# Designing a nanobody against a bacterial DUF192 protein

The target is a bacterial DUF192 domain-containing protein.

Target sequence: MTMRFDAVVSVRFLQSAEGGRRTDIVGQVYACPLFVAGRVFACRVLLQEGRAVLGESYELPVAFLFPEDALAVANVGEGVSLWEGRTIARGRILRVAWRRLQE

Starting nanobody, numbered sequentially along the chain: EVQLVESGGGLVQPGGSLRLSCTTSTSLSSFNVLGWYRQAPGKQRELVASIAPYGYTFYADSMKGRFTISRDNARNTVFLEMNNLTTEDTAVYYCNAKRIGRSLEETNYWGQGTQVTVSS

Modelled complex:
Amino acid sequence: MTMRFDAVVSVRFLQSAEGGRRTDIVGQVYACPLFVAGRVFACRVLLQEGRAVLGESYELPVAFLFPEDALAVANVGEGVSLWEGRTIARGRILRVAWRRLQE
Amino acid sequence: EVQLVESGGGLVQPGGSLRLSCTTSTSLSSFNVLGWYRQAPGKQRELVASIAPYGYTFYADSMKGRFTISRDNARNTVFLEMNNLTTEDTAVYYCNAKRIGRSLEETNYWGQGTQVTVSS
Repeated sequence: MTMRFDAVVSVRFLQSAEGGRRTDIVGQVYACPLFVAGRVFACRVLLQEGRAVLGESYELPVAFLFPEDALAVANVGEGVSLWEGRTIARGRILRVAWRRLQE
Repeated sequence: EVQLVESGGGLVQPGGSLRLSCTTSTSLSSFNVLGWYRQAPGKQRELVASIAPYGYTFYADSMKGRFTISRDNARNTVFLEMNNLTTEDTAVYYCNAKRIGRSLEETNYWGQGTQVTVSS
């Protein structure tokens, strides 16, 4: 079963010395706030390798809790960060998934 | 101008409890992250707890299970409930509010701090 996603982000996880996490993230799905365009959105991030190594970069699928609100401002190229009490990853929106608008 | 005012500090015996309050001059929703930091004499300021929208909270490892951060948007107030205090919790506690701009720049606003002293 694959997770449906609303966007793909390219982010680098900060090292501990940069103020990031103390340990790698382990798990295939990681829930966190995502900052973009001066706003914060709840999301789940797919870690396809089952982990995120500090200092490494990843292209991560993201599913927003409220995708319509998030996608209104989450344009390709926008800067993003992931948060866990502090910024733990930085990068940009790479792609947004096509969505059928409700009429 | 953004102003943050802490209250609720004081002297407490080991094992006791305190509730710190921080009232902001602007709506809490105008900030991306709210939090509490502390600084003990001779030590660096350290994050105690923070809160973001959608109920996301974070606690430093040594505070887990003892401290609870919460917010009351109607009163523009952030709280830190501290239980089972020890002398190692003695510090000045600072309220922090953070705005994160479109370029991901962080602007931090700090209160003046409130002293918490845990001693027999």

All structures and binding outcomes here are computed, and none comes from an experiment.

## The contacts around target W83 and G85

What does F58M do in the nanobody's CDR2? It is predicted to destabilize the complex. The original ring lies against target E84 and G85, while the methionine candidate has no reliable pose. A flexible chain may be a poor substitute for a flat surface.

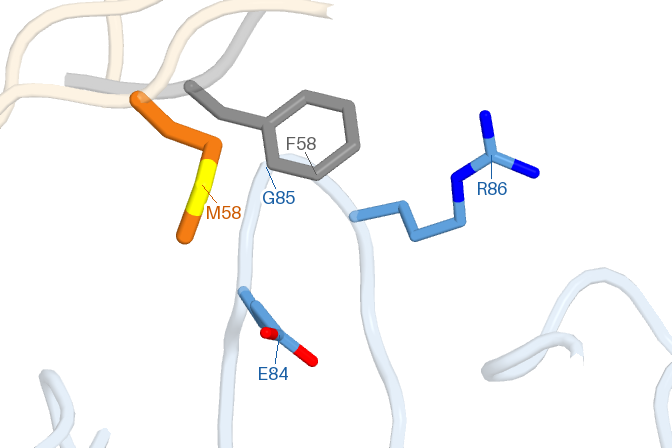
F58M near target E84, G85 and R86, with the old side chain gray, the new one orange and target residues blue. Here and below, any dashes link polar atoms that lie close in one sampled model; a bond that most other predictions lack is treated as absent in the text.

How does S50W/R102L fare? It is inferior by the score, and its placement is uncertain. Binder S50 sits against target W83, while R102 touches target A37 and forms a salt bridge with E78. Crowding from tryptophan or loss of the charge pair could be responsible.

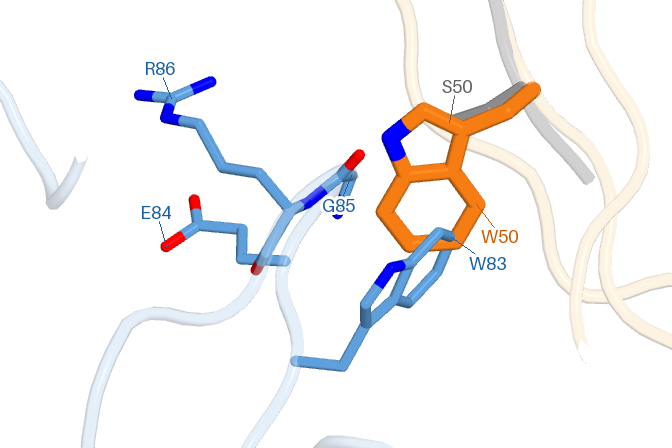
S50W overlaid on the parent pose, near target W83, E84 and G85.

What about F58V/L104W? The pair is predicted to weaken the complex, with no dependable pose. It removes the ring beside target E84 and G85 and enlarges the CDR3 leucine that meets G79 and V80. Either could spoil the fit.

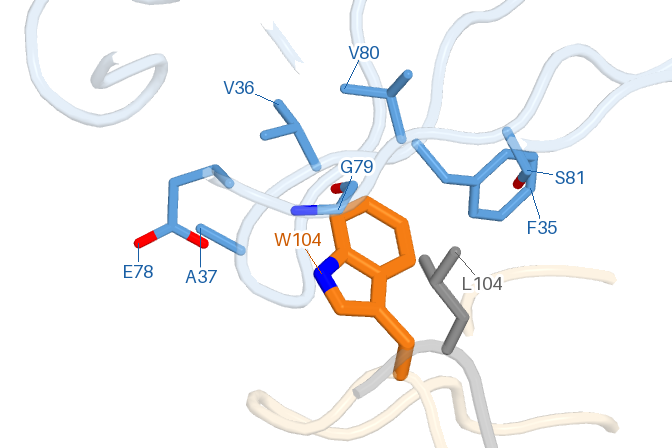
L104W overlaid on the parent pose, near target F35, V36, G79 and V80.

Does the conservative pair S50T/I100V make a difference? It scores below the parent sequence and has no clear binding mode. Threonine adds a methyl group beside target W83, and valine removes one beside F35. The contacts do not explain why such small changes matter.

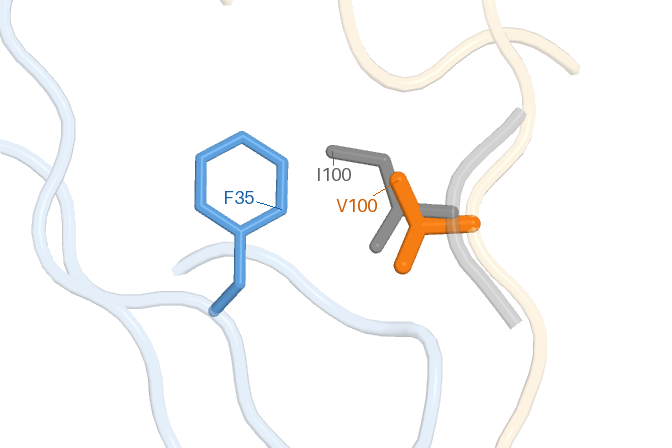
I100V overlaid on the parent pose, beside target F35.

Can F58H stand in for phenylalanine? This candidate is inferior by the score and cannot be placed reliably. Histidine keeps a ring but is smaller and more polar. Together with F58M, this suggests that the surface at target E84 and G85 prefers phenylalanine's broad, nonpolar face.

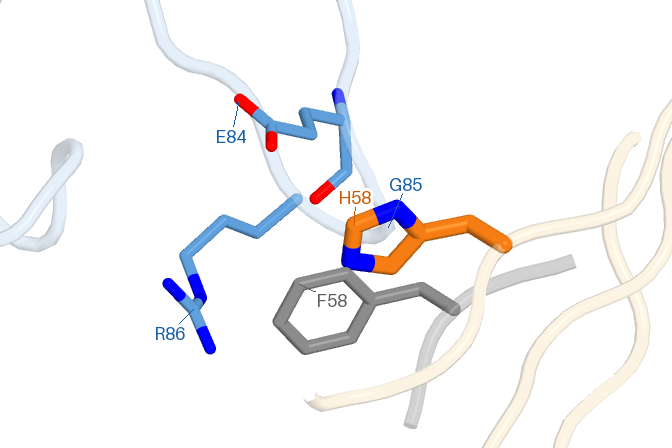
F58H near target E84, G85 and R86.

## The strands carrying target V40 and F35

What happens with A52I/I100V? It is predicted to stabilize the complex greatly and becomes the parent sequence. Binder A52 touches target W83, whereas I52 reaches V40 and A42, plausibly filling a hydrophobic space. V100 keeps the contact with target F35.

Elsewhere, binder Y54 trades target F41 for a hydrogen bond to D69, binder L104 trades G79 for F35, and binder N32 leaves F35. This candidate alone cannot separate the two mutations.

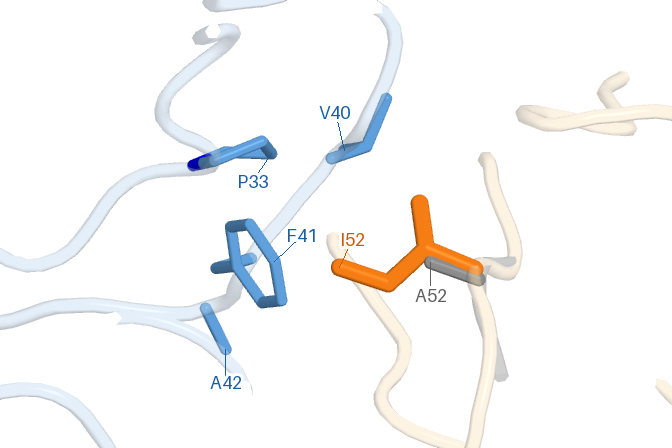
A52I near target P33, V40, F41 and A42, with the old binder overlaid on the new pose.

How does I52D/L104V compare? It is far inferior by the score, with no trustworthy pose. Aspartate puts a charge where isoleucine meets target V40 and A42, and burying a charge is usually costly. Valine also shortens the side chain touching target F35, V36 and V80.

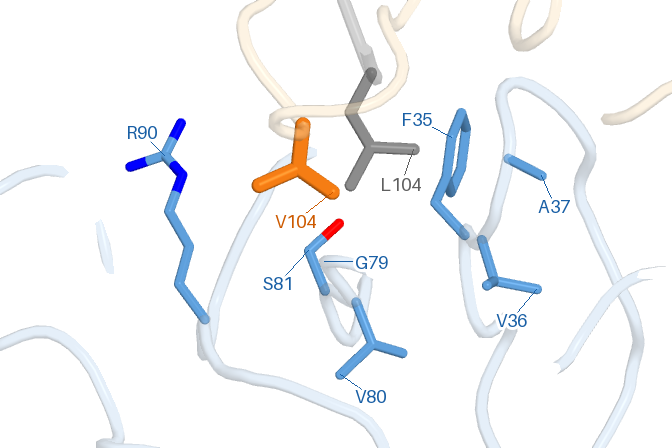
L104V near target F35, V36, G79 and V80.

What follows from Y54F/G101H? The complex is predicted to be less stable. Binder Y54 contacts target F66 and hydrogen bonds to D69, but F54 only grazes V40. H101 loses glycine's backbone hydrogen bond to target G38. The pose also shifts, bringing binder I52 and Y56 onto target W83, so the cause is hard to locate.

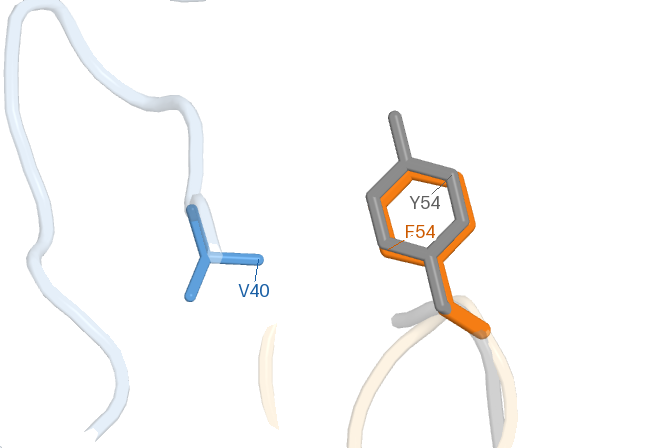
Y54F beside target V40, with the old binder overlaid on the new pose.

Does L104M/E106D change much? It is predicted to destabilize the complex severely, leaving the pose unresolved. Methionine replaces a branched side chain fitted against target F35, V36 and V80. Aspartate shortens a glutamate that only brushes target F35, W83 and T87. Leucine's shape or glutamate's reach may matter.

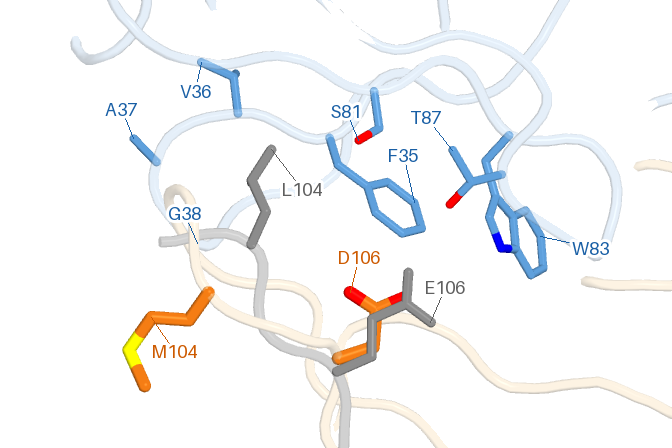
L104M/E106D overlaid on the parent pose, near target F35, V36, W83 and T87.

Where does Y54G/G101S land? It is superior by the score, and both mutations carry forward. G54 gives up tyrosine's contacts with target F66 and D69, while S101 preserves the backbone hydrogen bond to G38. Binder Y56 moves from target A42 to F66, and binder E106 gains a hydrogen bond to T87.

The bond to target D69 thus appears dispensable. Glycine may let CDR2 settle more comfortably, though serine could also contribute.

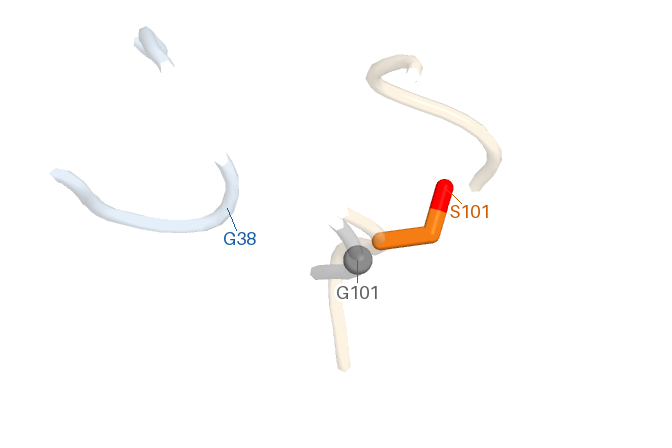
G101S beside target G38.

## CDR3 and the target's aromatic surface

What is the effect of K98L? This mutation is predicted to stabilize the complex and joins the parent sequence. Both lysine and leucine lie against target F35 and W83, but leucine does so without a charge, which probably suits these rings better. Binder V100 also gains target G38, and binder Y56 returns from F66 to A42.

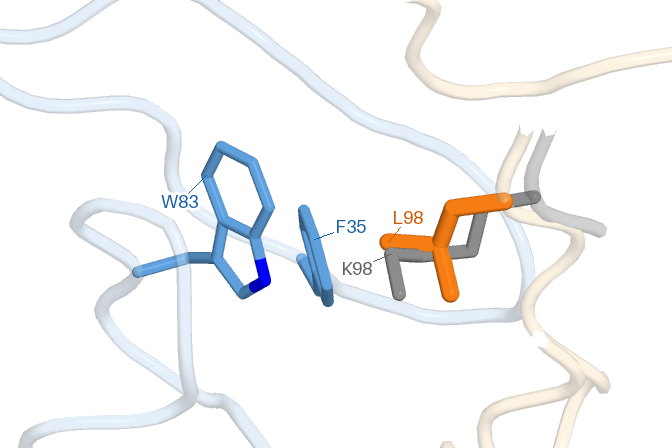
K98L beside target F35 and W83.

Does S103D matter? The score is essentially unchanged, so the parent sequence keeps serine. Neither residue makes lasting contact with the target, which probably explains why the added charge is tolerated.

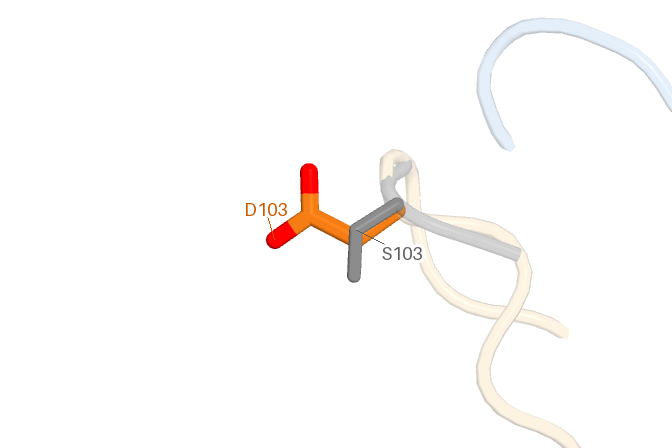
S103D, with no target residue close enough to draw.

## The loop contacts at target L65, T87 and E78

How does Y56W/E106W perform? It falls far below the parent sequence, with no credible pose. Binder Y56 rests on target A42 and L65, while E106 touches target F35 and hydrogen bonds to T87. Tryptophan could crowd either site, and it cannot accept a hydrogen bond as glutamate does.

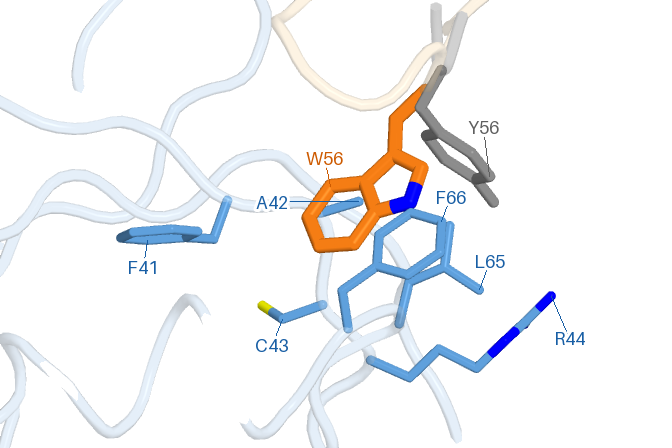
Y56W overlaid on the parent pose, near target A42, R44, L65 and F66.

And Y56I/T107Y? The pair is predicted to stabilize the complex and is carried forward. I56 keeps the contacts with target A42 and L65 and adds F66, suggesting that a compact hydrophobic side chain fits well. Binder position 107 has no steady target contact before or after, although an indirect contribution remains possible.

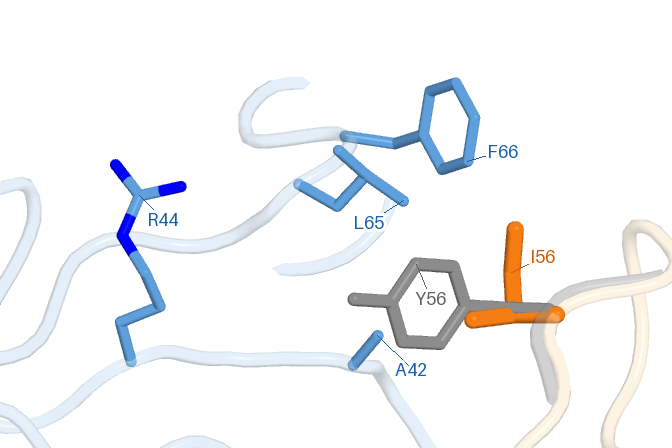
Y56I near target A42, R44, L65 and F66.

What does F58Y/S101Y bring? It is much inferior by the score and has no well-defined pose. In this parent sequence, binder F58 lies against target C32, P33 and A42, where an added hydroxyl may be hard to accommodate. S101 only skims target G38, and a bulky ring there could disturb the loop.

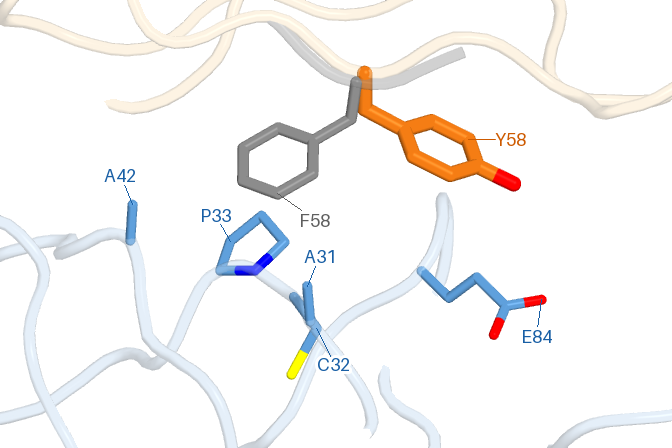
F58Y overlaid on the parent pose, near target C32, P33 and A42.

What if V100I restores the original residue? Predicted stability stays about the same, and valine is retained. Isoleucine keeps the contacts with target F35 and G38 and adds R39, to no clear benefit. This suggests that A52I drove the earlier gain from A52I/I100V.

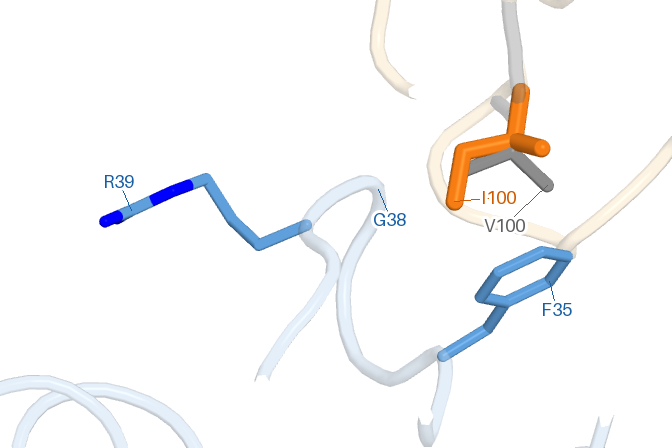
V100I near target F35, G38 and R39.

Can R102F replace the arginine? It is predicted to destabilize the complex sharply, and no convincing pose emerges. Arginine touches target A37 and pairs with E78, a salt bridge that phenylalanine cannot form. The candidate containing R102L also scored poorly, consistent with a need for positive charge here.

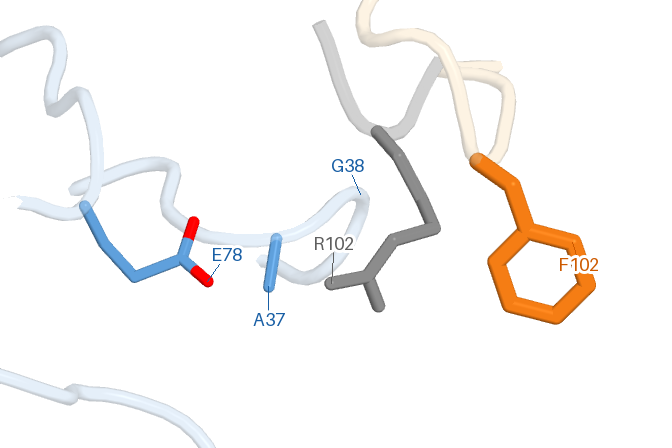
R102F overlaid on the parent pose, near target A37, G38 and E78.

## What the target wants from a binder

The best design carries A52I/Y54G/Y56I/K98L/I100V/G101S/T107Y. It is far superior to the start by the score, and its interface is predicted with confidence.

Final nanobody: EVQLVESGGGLVQPGGSLRLSCTTSTSLSSFNVLGWYRQAPGKQRELVASIIPGGITFYADSMKGRFTISRDNARNTVFLEMNNLTTEDTAVYYCNALRVSRSLEEYNYWGQGTQVTVSS

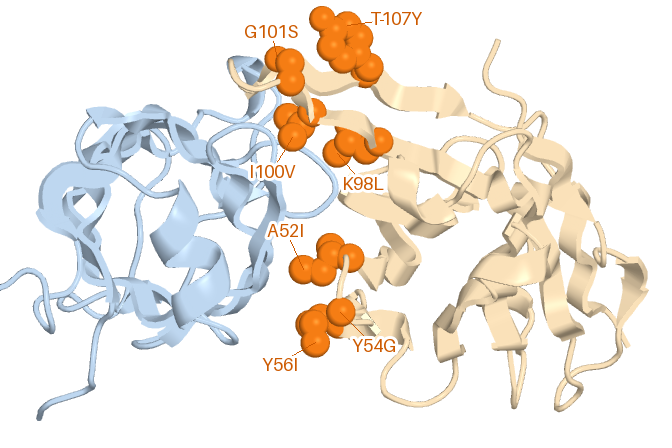
The final complex, with the target pale blue, the binder pale orange and side chains that differ from the start as orange spheres.

The predictions favor branched hydrophobic side chains over the target's strands. In CDR2, that means I52 against target V40, F41 and A42, and I56 against A42, L65 and F66. In CDR3, it means L98 against target F35 and W83, valine or isoleucine at binder position 100 against F35, and L104 against F35, V36, G79 and V80. Binder F58 is best kept as phenylalanine beside target C32 and P33.

The favored polar contacts are binder R102 with target E78 and binder E106 with target T87. Binder N32, Y37 and Q44 also hydrogen bond to target G38, G85 and R22, respectively, but were never varied. Small residues appear to suit binder positions 50, 54 and 101, although that evidence comes from paired mutations.

Above all, the predictions argue against replacing binder R102 with a nonpolar residue or swapping out F58. More tentatively, they disfavor a charge on the hydrophobic patches, tryptophan at contact positions, and bulky rings beside target G38.